The site on this anti-sigma factor antagonist from Candidatus Schekmanbacteria posed a mixed chemical problem. Its helices and loops set hydrophobic side chains among serines and acidic residues, so a binder had to cover a greasy surface without stranding the polar groups around it. A script chose substitutions in a nanobody, each time applying them to the best design so far, called the template. Nothing was measured, and all structures and binding outcomes came from computation.

Target sequence, possibly one domain of the protein: MEELNKIKKSKQGIFSIVSVSDAIVEDVASEFQKAVSESLERGEVKIILDLTSVPFISSKGLEILLEMHKESQKKGGGIKIASPSEICVDIFYATHLANSLEIYSDIESARRSFL

Starting nanobody, numbered sequentially rather than by an antibody scheme: QVQLVESGGGLVQAGGSLRLSCAASGRTSRIVSLGWFRQAPGKERDIVAAIALRTGYIYYADSVKGRFTISRDNAKNTVYLQMNSLKPEDTAVYYCNAQIPRRDSLGADDSWGQGTQVTVSS

Backbone model:
């Protein structure tokens, strides 16, 4: 797949998988927010954020991620993190988002945690 | 509050080298990550390299691996990007980024430099 769109969504049963293919900064963070909001509007509230191809997340990206997680939780779901890079893991711990977000090594582990 | 000032940009011929510097001032001891990004005309800002300061993990974009090196001088609160074997495709405005954890809430604030132009002629 060519990288013409930084956000890819898919549905696997009751789960919505949101995959990001670039650093989550400014414009990519806004695309992520829109993608999650659209899923929530359709009642897809159990979201797995696939960070396999995300080399970095900015402070704005962290803010949007936390906000979308809270919105998803209000609707009975949540956002779970799958396959973050070593830098992203370090950022999540240093900024304390790891206390609010569940982080898994792969999509399958994140999927099972919803069950 | 952290302020970042980039320097070291300029015009260089293909195959040449430049070293960018990013001088950080203010409350620099709390910086979580430092990164270099670049933006070519008509393109989005792309990550070039980043370092997580607690663990030392370093990322390089595939397009710069083996040619660029990020390093830090803790005593001078300065981060460097050594750019070797420069190509016309490396032409861009280069920005330094620092993340600083918030004191009273979750997350961080970004600090961005104003950018330094790098132009690589063929």
């Amino acid at each position: 797949m060519e990288e013409l769109n930084k956000i890819k969504k898919s549905k696997q049963g009751i789960f919505s998988i949101v995959s990001v293919s670039d650093a989550i900064v400014e414009d990519v963070a806004s695309e992520f927010q829109k993608a999650v909001s659209e899923s929530l509007e359709r009642g897809e509230v159990k979201i797995i954020l696939d960070l396999t191809s995300v080399p970095f997340i900015s402070s704005k990206g962290l803010e949007i991620l936390l906000e979308m997680h809270k919105e998803s939780q209000k609707k009975g779901g949540g956002i779970k993190i799958a396959s973050p890079s070593e830098i992203c893991v370090d950022i999540f711990y240093a900024t304390h988002l790891a206390n609010s977000l569940e982080i898994y090594s792969d999509i399958e582990s994140a999927r099972r945690s919803f069950l | 509050q952290v302020q970042l000032v980039e320097s070291g940009g300029g015009l260089v011929q293909a195959g040449g080298s430049l070293r960018l510097s990013c001088a950080a001032s203010g409350r620099t001891s709390r910086i979580v990550s430092l990164g270099w990004f670049r933006q070519a005309p008509g393109k989005e800002r792309d990550i070039v390299a980043a370092i997580a300061l607690r663990t030392g993990y370093i990322y390089y974009a595939d397009s710069v691996k083996g040619r660029f090196t990020i390093s830090r001088d803790n005593a001078k609160n300065t981060v460097y990007l050594q750019m070797n074997s420069l190509k016309p495709e490396d032409t861009a405005v280069y920005y330094c980024n620092a993340q600083i954890p918030r004191r009273d809430s979750l997350g961080a604030d970004d600090s961005w430099g104003q950018g330094t132009q790098v132009t690589v002629s063929s």

In the starting model, the nanobody's framework residues Phe37 and Ile47 rested on the target loop around Phe56. CDR1 and CDR2 met the helix bearing Glu86, Asp90 and Ile91, while CDR3 reached across target Ser59, Glu63, Thr95 and His96.

In trial 1, G107I/D109K was predicted to bind more weakly. Gly107 in CDR3 had made a backbone hydrogen bond with target Thr95, which isoleucine traded for packing on Leu62, Glu63 and Leu66. Lys109 lost the aspartate's backbone bond to target Ser59, and the salt bridge from binder Arg102 to target Glu63 disappeared. The new packing apparently did not repay the polar losses.

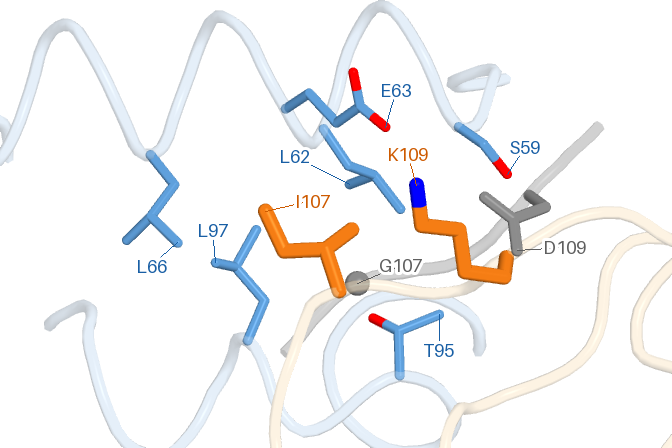
G107I/D109K near target Ser59, Leu62 and Thr95, with old side chains in gray, new ones in orange and target residues in blue. The close-ups each come from a single predicted structure, whose polar contacts are dashed; the text follows the consensus of the predictions, so the two can differ.

Trial 2, S33D/G107Y, was strongly disfavored by the calculation. No reliable complex emerged, so there were no new contacts to read. Ser33 in CDR1 had grazed target Phe56 and Ile91, poor company for a carboxylate, and a tyrosine ring may have crowded the close approach of Gly107 to target Thr95.

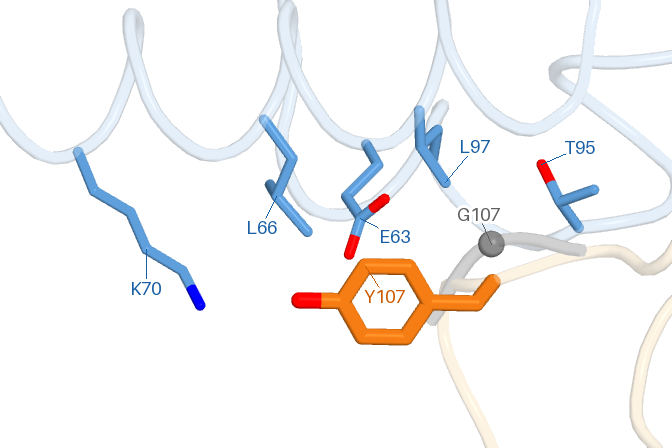
G107Y with target Glu63, Leu66, Lys70 and Thr95.

S33I/A108N, in trial 3, was expected to be a weaker binder. Both new residues did more than the light touches they replaced: Ile33 packed on target Ile91, and Asn108 in CDR3 lay against Ser59 and Thr95, hydrogen bonding to the serine. However, binder Val32 and Gln99 lost their hold on Ile91, suggesting that the added bulk displaced existing packing.

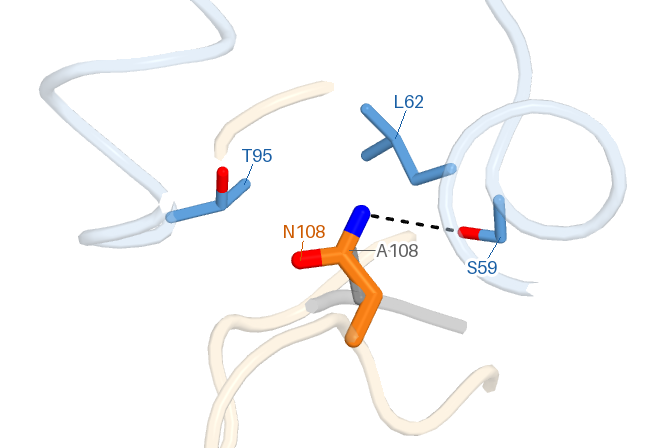
A108N with target Ser59, Leu62 and Thr95.

The calculation heavily disfavored T55Q/D110F in trial 4 and could not place the binder with confidence. Thr55 in CDR2 had rested on target Asp90. Asp110 in CDR3 had hydrogen bonded to target Ser59 and the backbone of Ser59 and Lys60. A phenyl ring cannot replace those side-chain bonds, a plausible cost even though it removed a charge near target Glu26.

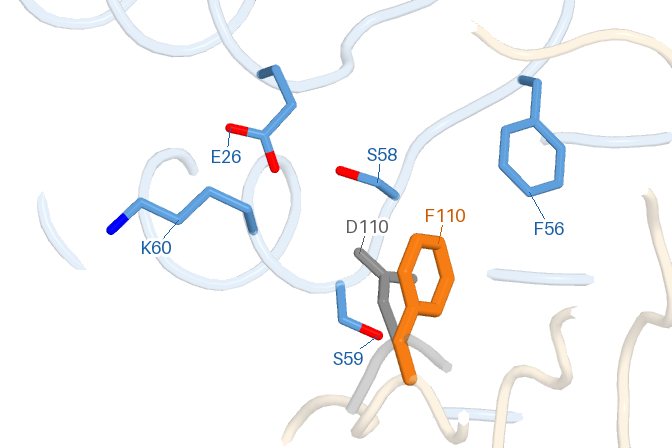
D110F with target Glu26, Ser58, Ser59 and Lys60.

Trial 5 introduced S33L/Q99H, which was predicted to bind much more weakly. Leu33 reached target Phe56, Ile87 and Ile91, while His99 in CDR3 kept the glutamine's packing on Phe56 and Ile91, added Ser58 and dropped its hydrogen bond to the Ile57 backbone. Binder Val32 again lost target Ile91. Two bulky groups may have fitted poorly against the same patch.

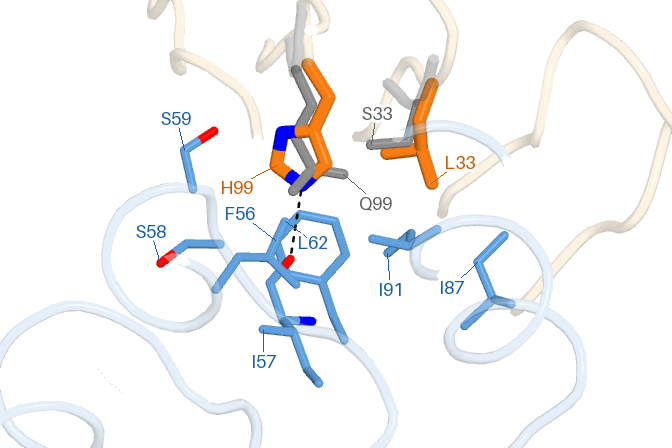
S33L/Q99H with target Phe56, Ile57, Ile87 and Ile91.

With T55D/Y59K in trial 6, the nanobody was expected to be a far weaker binder, and its placement was uncertain. Judging from the template, Asp55 would have put a negative charge against target Asp90, while Lys59 removed the CDR2 ring that had packed on target Pro55. Either could have been responsible.

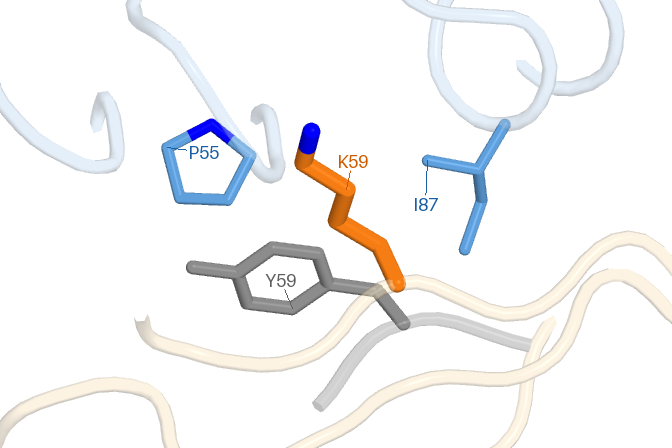
Y59K with target Pro55 and Ile87.

G107T/D110S was sharply disfavored by the calculation in trial 7, again without a dependable bound structure. Threonine added a branched side chain where the binder's backbone had met target Thr95. Serine, though polar, lacks the reach and charge that Asp110 had presented to target Ser59 and Lys60.

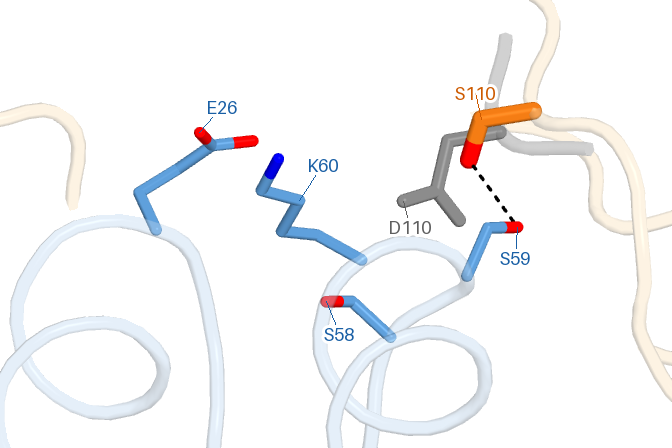
D110S with target Glu26, Ser58, Ser59 and Lys60.

For trial 8, Y57T/A108M, the prediction was weaker binding. Tyr57 in CDR2 had packed on target Glu86, which the shorter threonine only brushed. Met108 spread over target Ser59, Leu62, Ile91 and Thr95, but binder Gln99 lost Ile91 and Asp110 lost its bond to the target Lys60 backbone. Methionine seemed to gain its contacts at its neighbors' expense.

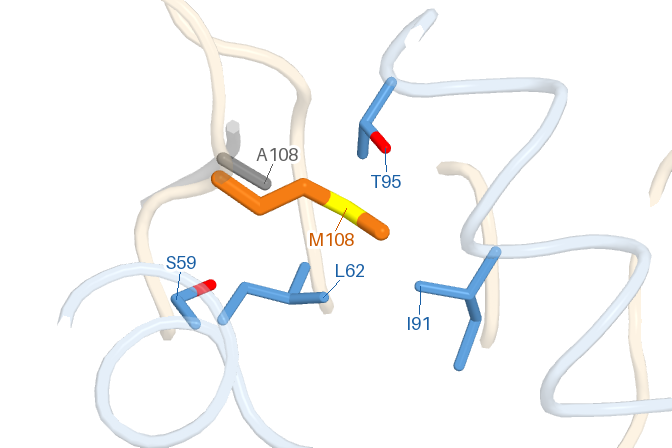
A108M with target Ser59, Leu62, Ile91 and Thr95.

Y57L/L106S, in trial 9, was predicted to bind more tightly. Leu57 kept the contact with target Glu86 and added Ile87, a natural partner for an aliphatic side chain. Ser106 in CDR3 gave up the leucine's packing on target Leu66 and His96. In the framework, Phe37 left target Phe56, Glu44 lost a salt bridge to target Lys6, and Asp46 escaped the like charge of target Asp22. These mixed changes did not clearly explain the gain. Both substitutions entered the template.

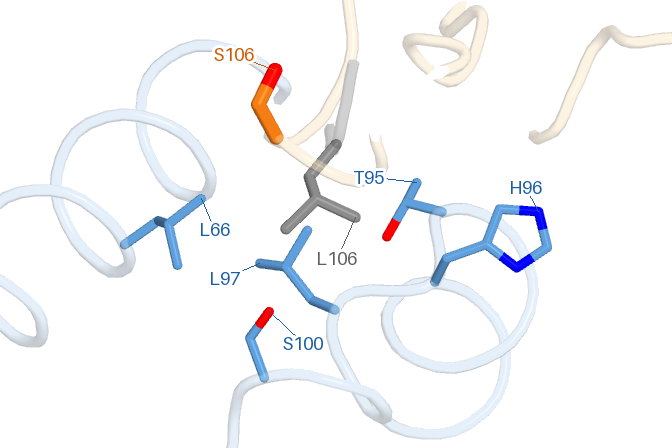
L106S with target Leu66, His96, Leu97 and Ser100.

Trial 10 added P101R/S106N, and the calculation favored it. In CDR3, Pro101 had rested on target Thr95, whereas Arg101 lay against His96. Asn106 also packed on His96 and hydrogen bonded to target Ser100, apparently reaching a polar partner that serine had missed. Binder Val32 and Gly107 now engaged target Thr95, and framework Arg45 formed a salt bridge with target Glu26. This design became the template.

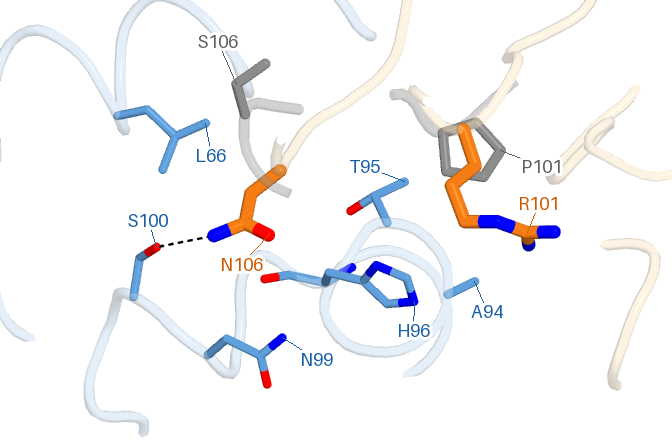
P101R/S106N with target Thr95, His96 and Ser100.

In trial 11, A108L/D109K was expected to be a much weaker binder. Leu108 pressed on target Ser59, Leu62 and Thr95, which alanine had merely skimmed, and Lys109 touched Ser59 as lightly as aspartate had in this template. The Val32 contact and the Arg45 salt bridge just gained by the binder were lost, hinting that the larger residues disturbed its seating.

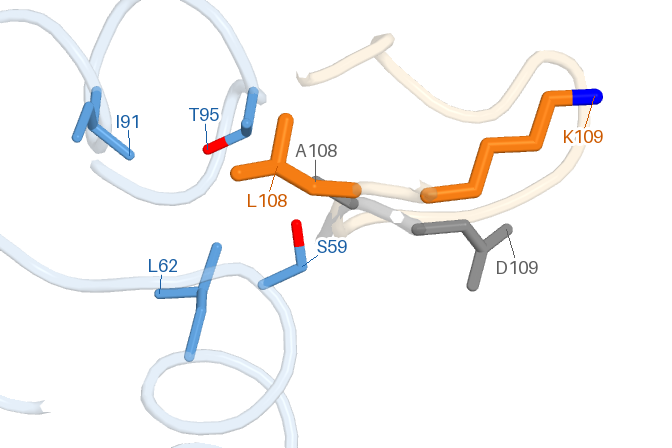
A108L/D109K with target Ser59, Leu62, Ile91 and Thr95.

The calculation disfavored A108V/D109I in trial 12. Val108 packed on the same target residues as leucine had, and the Ile109 backbone hydrogen bonded to target Ser59. But binder Gly107 lost its bond with target Thr95, and the Arg45 salt bridge went too. Even valine may have been too wide for this stretch of CDR3.

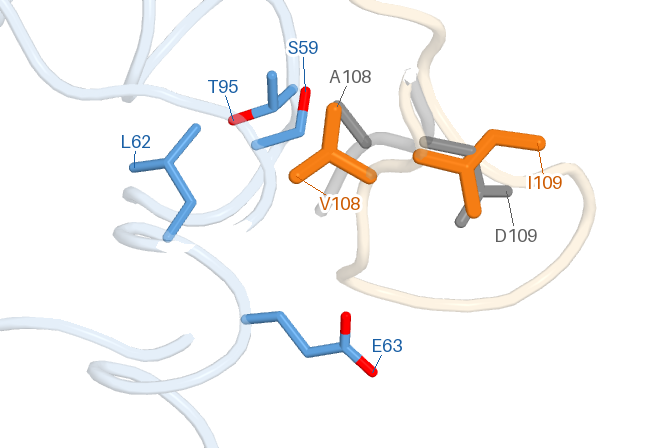
A108V/D109I with target Ser59, Leu62, Glu63 and Thr95.

Trial 13, R101P/N106L, restored two starting residues and was predicted to bind more weakly. Pro101 returned from target His96 to Thr95, and Leu106 packed on Leu66 and His96 without the asparagine's hydrogen bond to Ser100. Binder Val32 lost target Thr95, and Arg45 its salt bridge, undoing much of what trial 10 had brought.

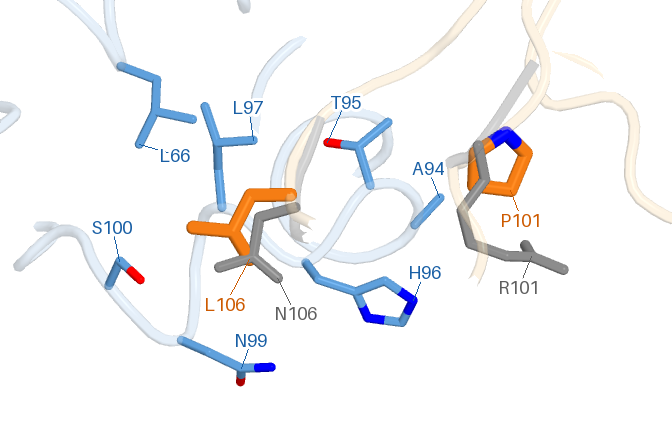
R101P/N106L with target Leu66, Thr95, His96 and Ser100.

R102N/A108S left predicted binding essentially unchanged in trial 14, and the template was kept. Asn102 lost the arginine's salt bridge to target Glu63, while the small Ser108 hydrogen bonded to target Ser59 and packed on Thr95. The backbone of binder Asp109 also bonded to Ser59. Gains and losses may have canceled, or neither substitution mattered much.

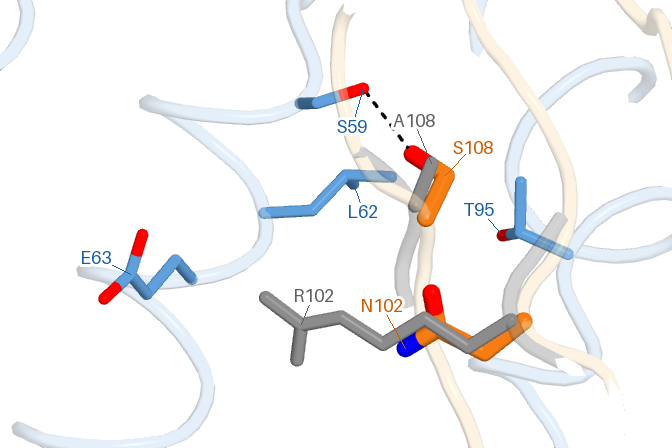
R102N/A108S with target Ser59, Leu62, Glu63 and Thr95.

In trial 15, Y59F/D109N was strongly disfavored by the calculation. The binder shifted on the target: Tyr59 had packed on target Pro55 and Phe56, but Phe59 lay on Thr95, and Asn109 grazed target Asn99 instead of Ser59. Framework Ile47 also left target Val25. The contacts did not reveal why removing a hydroxyl and a charge moved the binder.

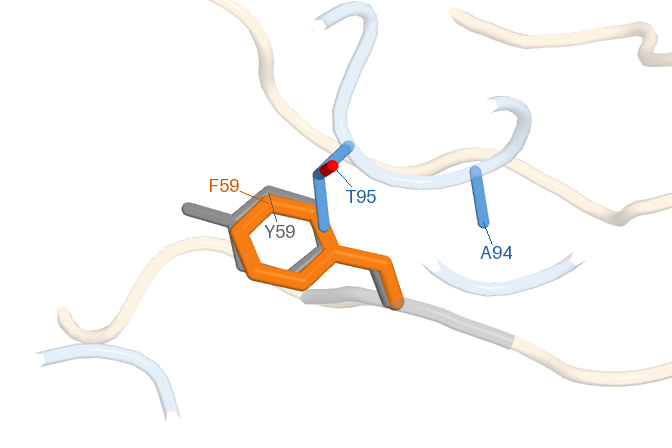
Y59F with target Ala94 and Thr95, the old binder laid onto the new pose.

R101L/N106L, in trial 16, was expected to bind about as well as the template, which stayed in place. Leu101 covered target Thr95 as well as His96, and Leu106 exchanged the hydrogen bond to target Ser100 for packing on Leu66 and Leu97 while keeping His96. This design differed from trial 13 only in having leucine rather than proline at 101, suggesting that reaching His96, or freeing the backbone, mattered more there than charge.

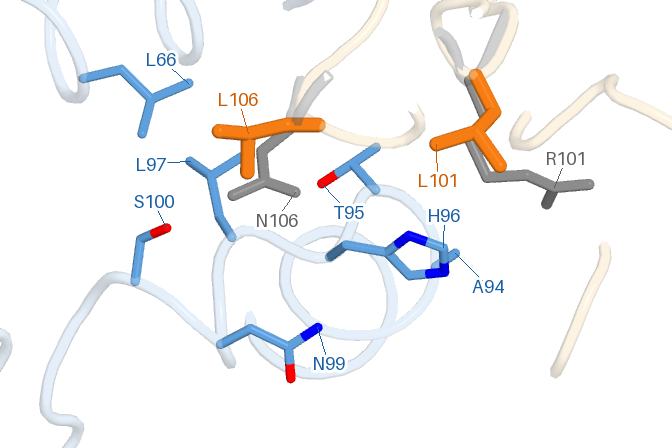
R101L/N106L with target Leu66, Thr95, His96 and Leu97.

Trial 17 made N106S/A108K, predicted to bind far more weakly, with no trustworthy complex. Serine shortened the side chain that had reached target His96 and Ser100, but it had been tolerated in trial 9. Suspicion therefore fell more on Lys108, a long, charged residue in the narrow space by target Leu62 and Thr95.

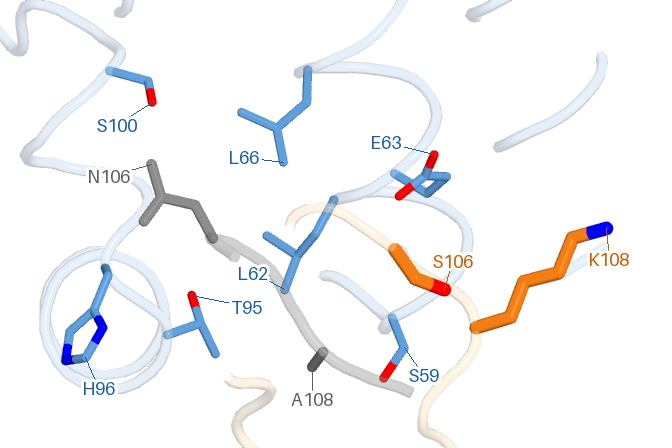
N106S/A108K with target Leu62, Thr95, His96 and Ser100, the variant laid onto the earlier design's pose.

Q99L/R101Y was expected to be a much weaker binder in trial 18. Leu99 replaced the glutamine's hydrogen bond to the target Ile57 backbone with packing on Ser58, Ser59 and Ile91. Tyr101 sat on target Thr95 rather than His96, as proline had. Binder Val32, Arg45 and Ile47 all lost contacts, so the poor fit seemed to extend beyond CDR3.

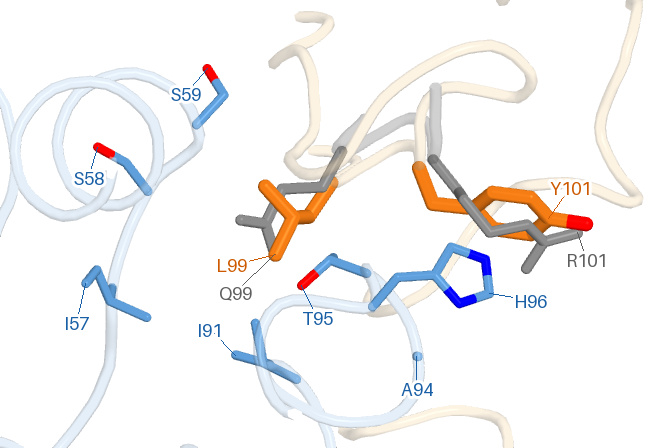
Q99L/R101Y with target Ile57, Ile91, Thr95 and His96.

In trial 19, Q99M/D109T was favored by the calculation. Met99 also gave up the bond to target Ile57, but packed on Ser58, Ile91 and Leu62, the last of which neither histidine nor leucine had packed on. Its flexible, unbranched chain may have suited that recess. The Thr109 backbone hydrogen bonded to target Ser59, and binder Ala108 gained packing on Ser59 and a backbone bond to Glu63. The shares of the two substitutions could not be separated, and both were kept.

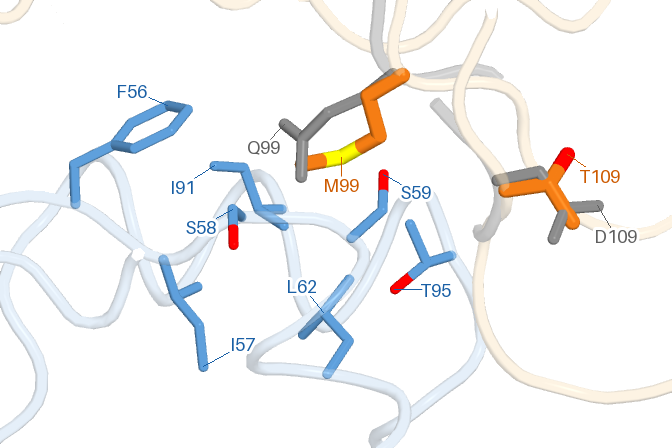
Q99M/D109T with target Ile57, Ser59, Leu62 and Ile91.

That design was the best overall. It carried Y57L/Q99M/P101R/L106N/D109T, had a confidently modelled interface, and was predicted to bind much more tightly than the starting nanobody.

Final sequence: QVQLVESGGGLVQAGGSLRLSCAASGRTSRIVSLGWFRQAPGKERDIVAAIALRTGLIYYADSVKGRFTISRDNAKNTVYLQMNSLKPEDTAVYYCNAMIRRRDSNGATDSWGQGTQVTVSS

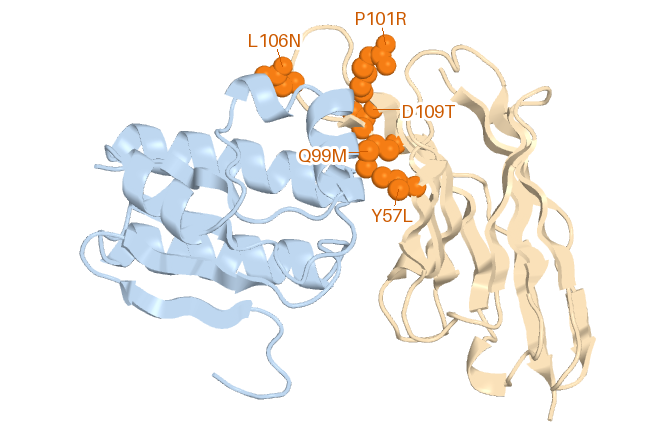
The final complex, with the target in pale blue, the binder in pale orange and side chains that differ from the start as orange spheres.

The predictions favored a binder that covered the target's hydrophobic residues while keeping CDR3 close enough for backbone hydrogen bonds, although paired substitutions left each preference an inference. Binder Ile47 and Tyr59 covered target Phe56, aliphatic Leu57 met Ile87, and flexible Met99 reached Leu62 and Ile91. Target His96 was served by arginine with asparagine at binder positions 101 and 106, or about equally by two leucines. The polar anchors were binder Arg54 and Thr55 at target Asp90, Gly107 at Thr95, and Thr109 and Asp110 at Ser59, while the Arg102 salt bridge to Glu63 appeared replaceable.

The calculation preferred small binder residues at the tight spots: serine at 33, glycine at 107, and alanine or serine at 108. Designs with anything larger there were disfavored, often despite added packing. So were those that replaced Thr55, Tyr59 or Asp110, placed histidine or leucine at 99, or put lysine, isoleucine or asparagine at 109.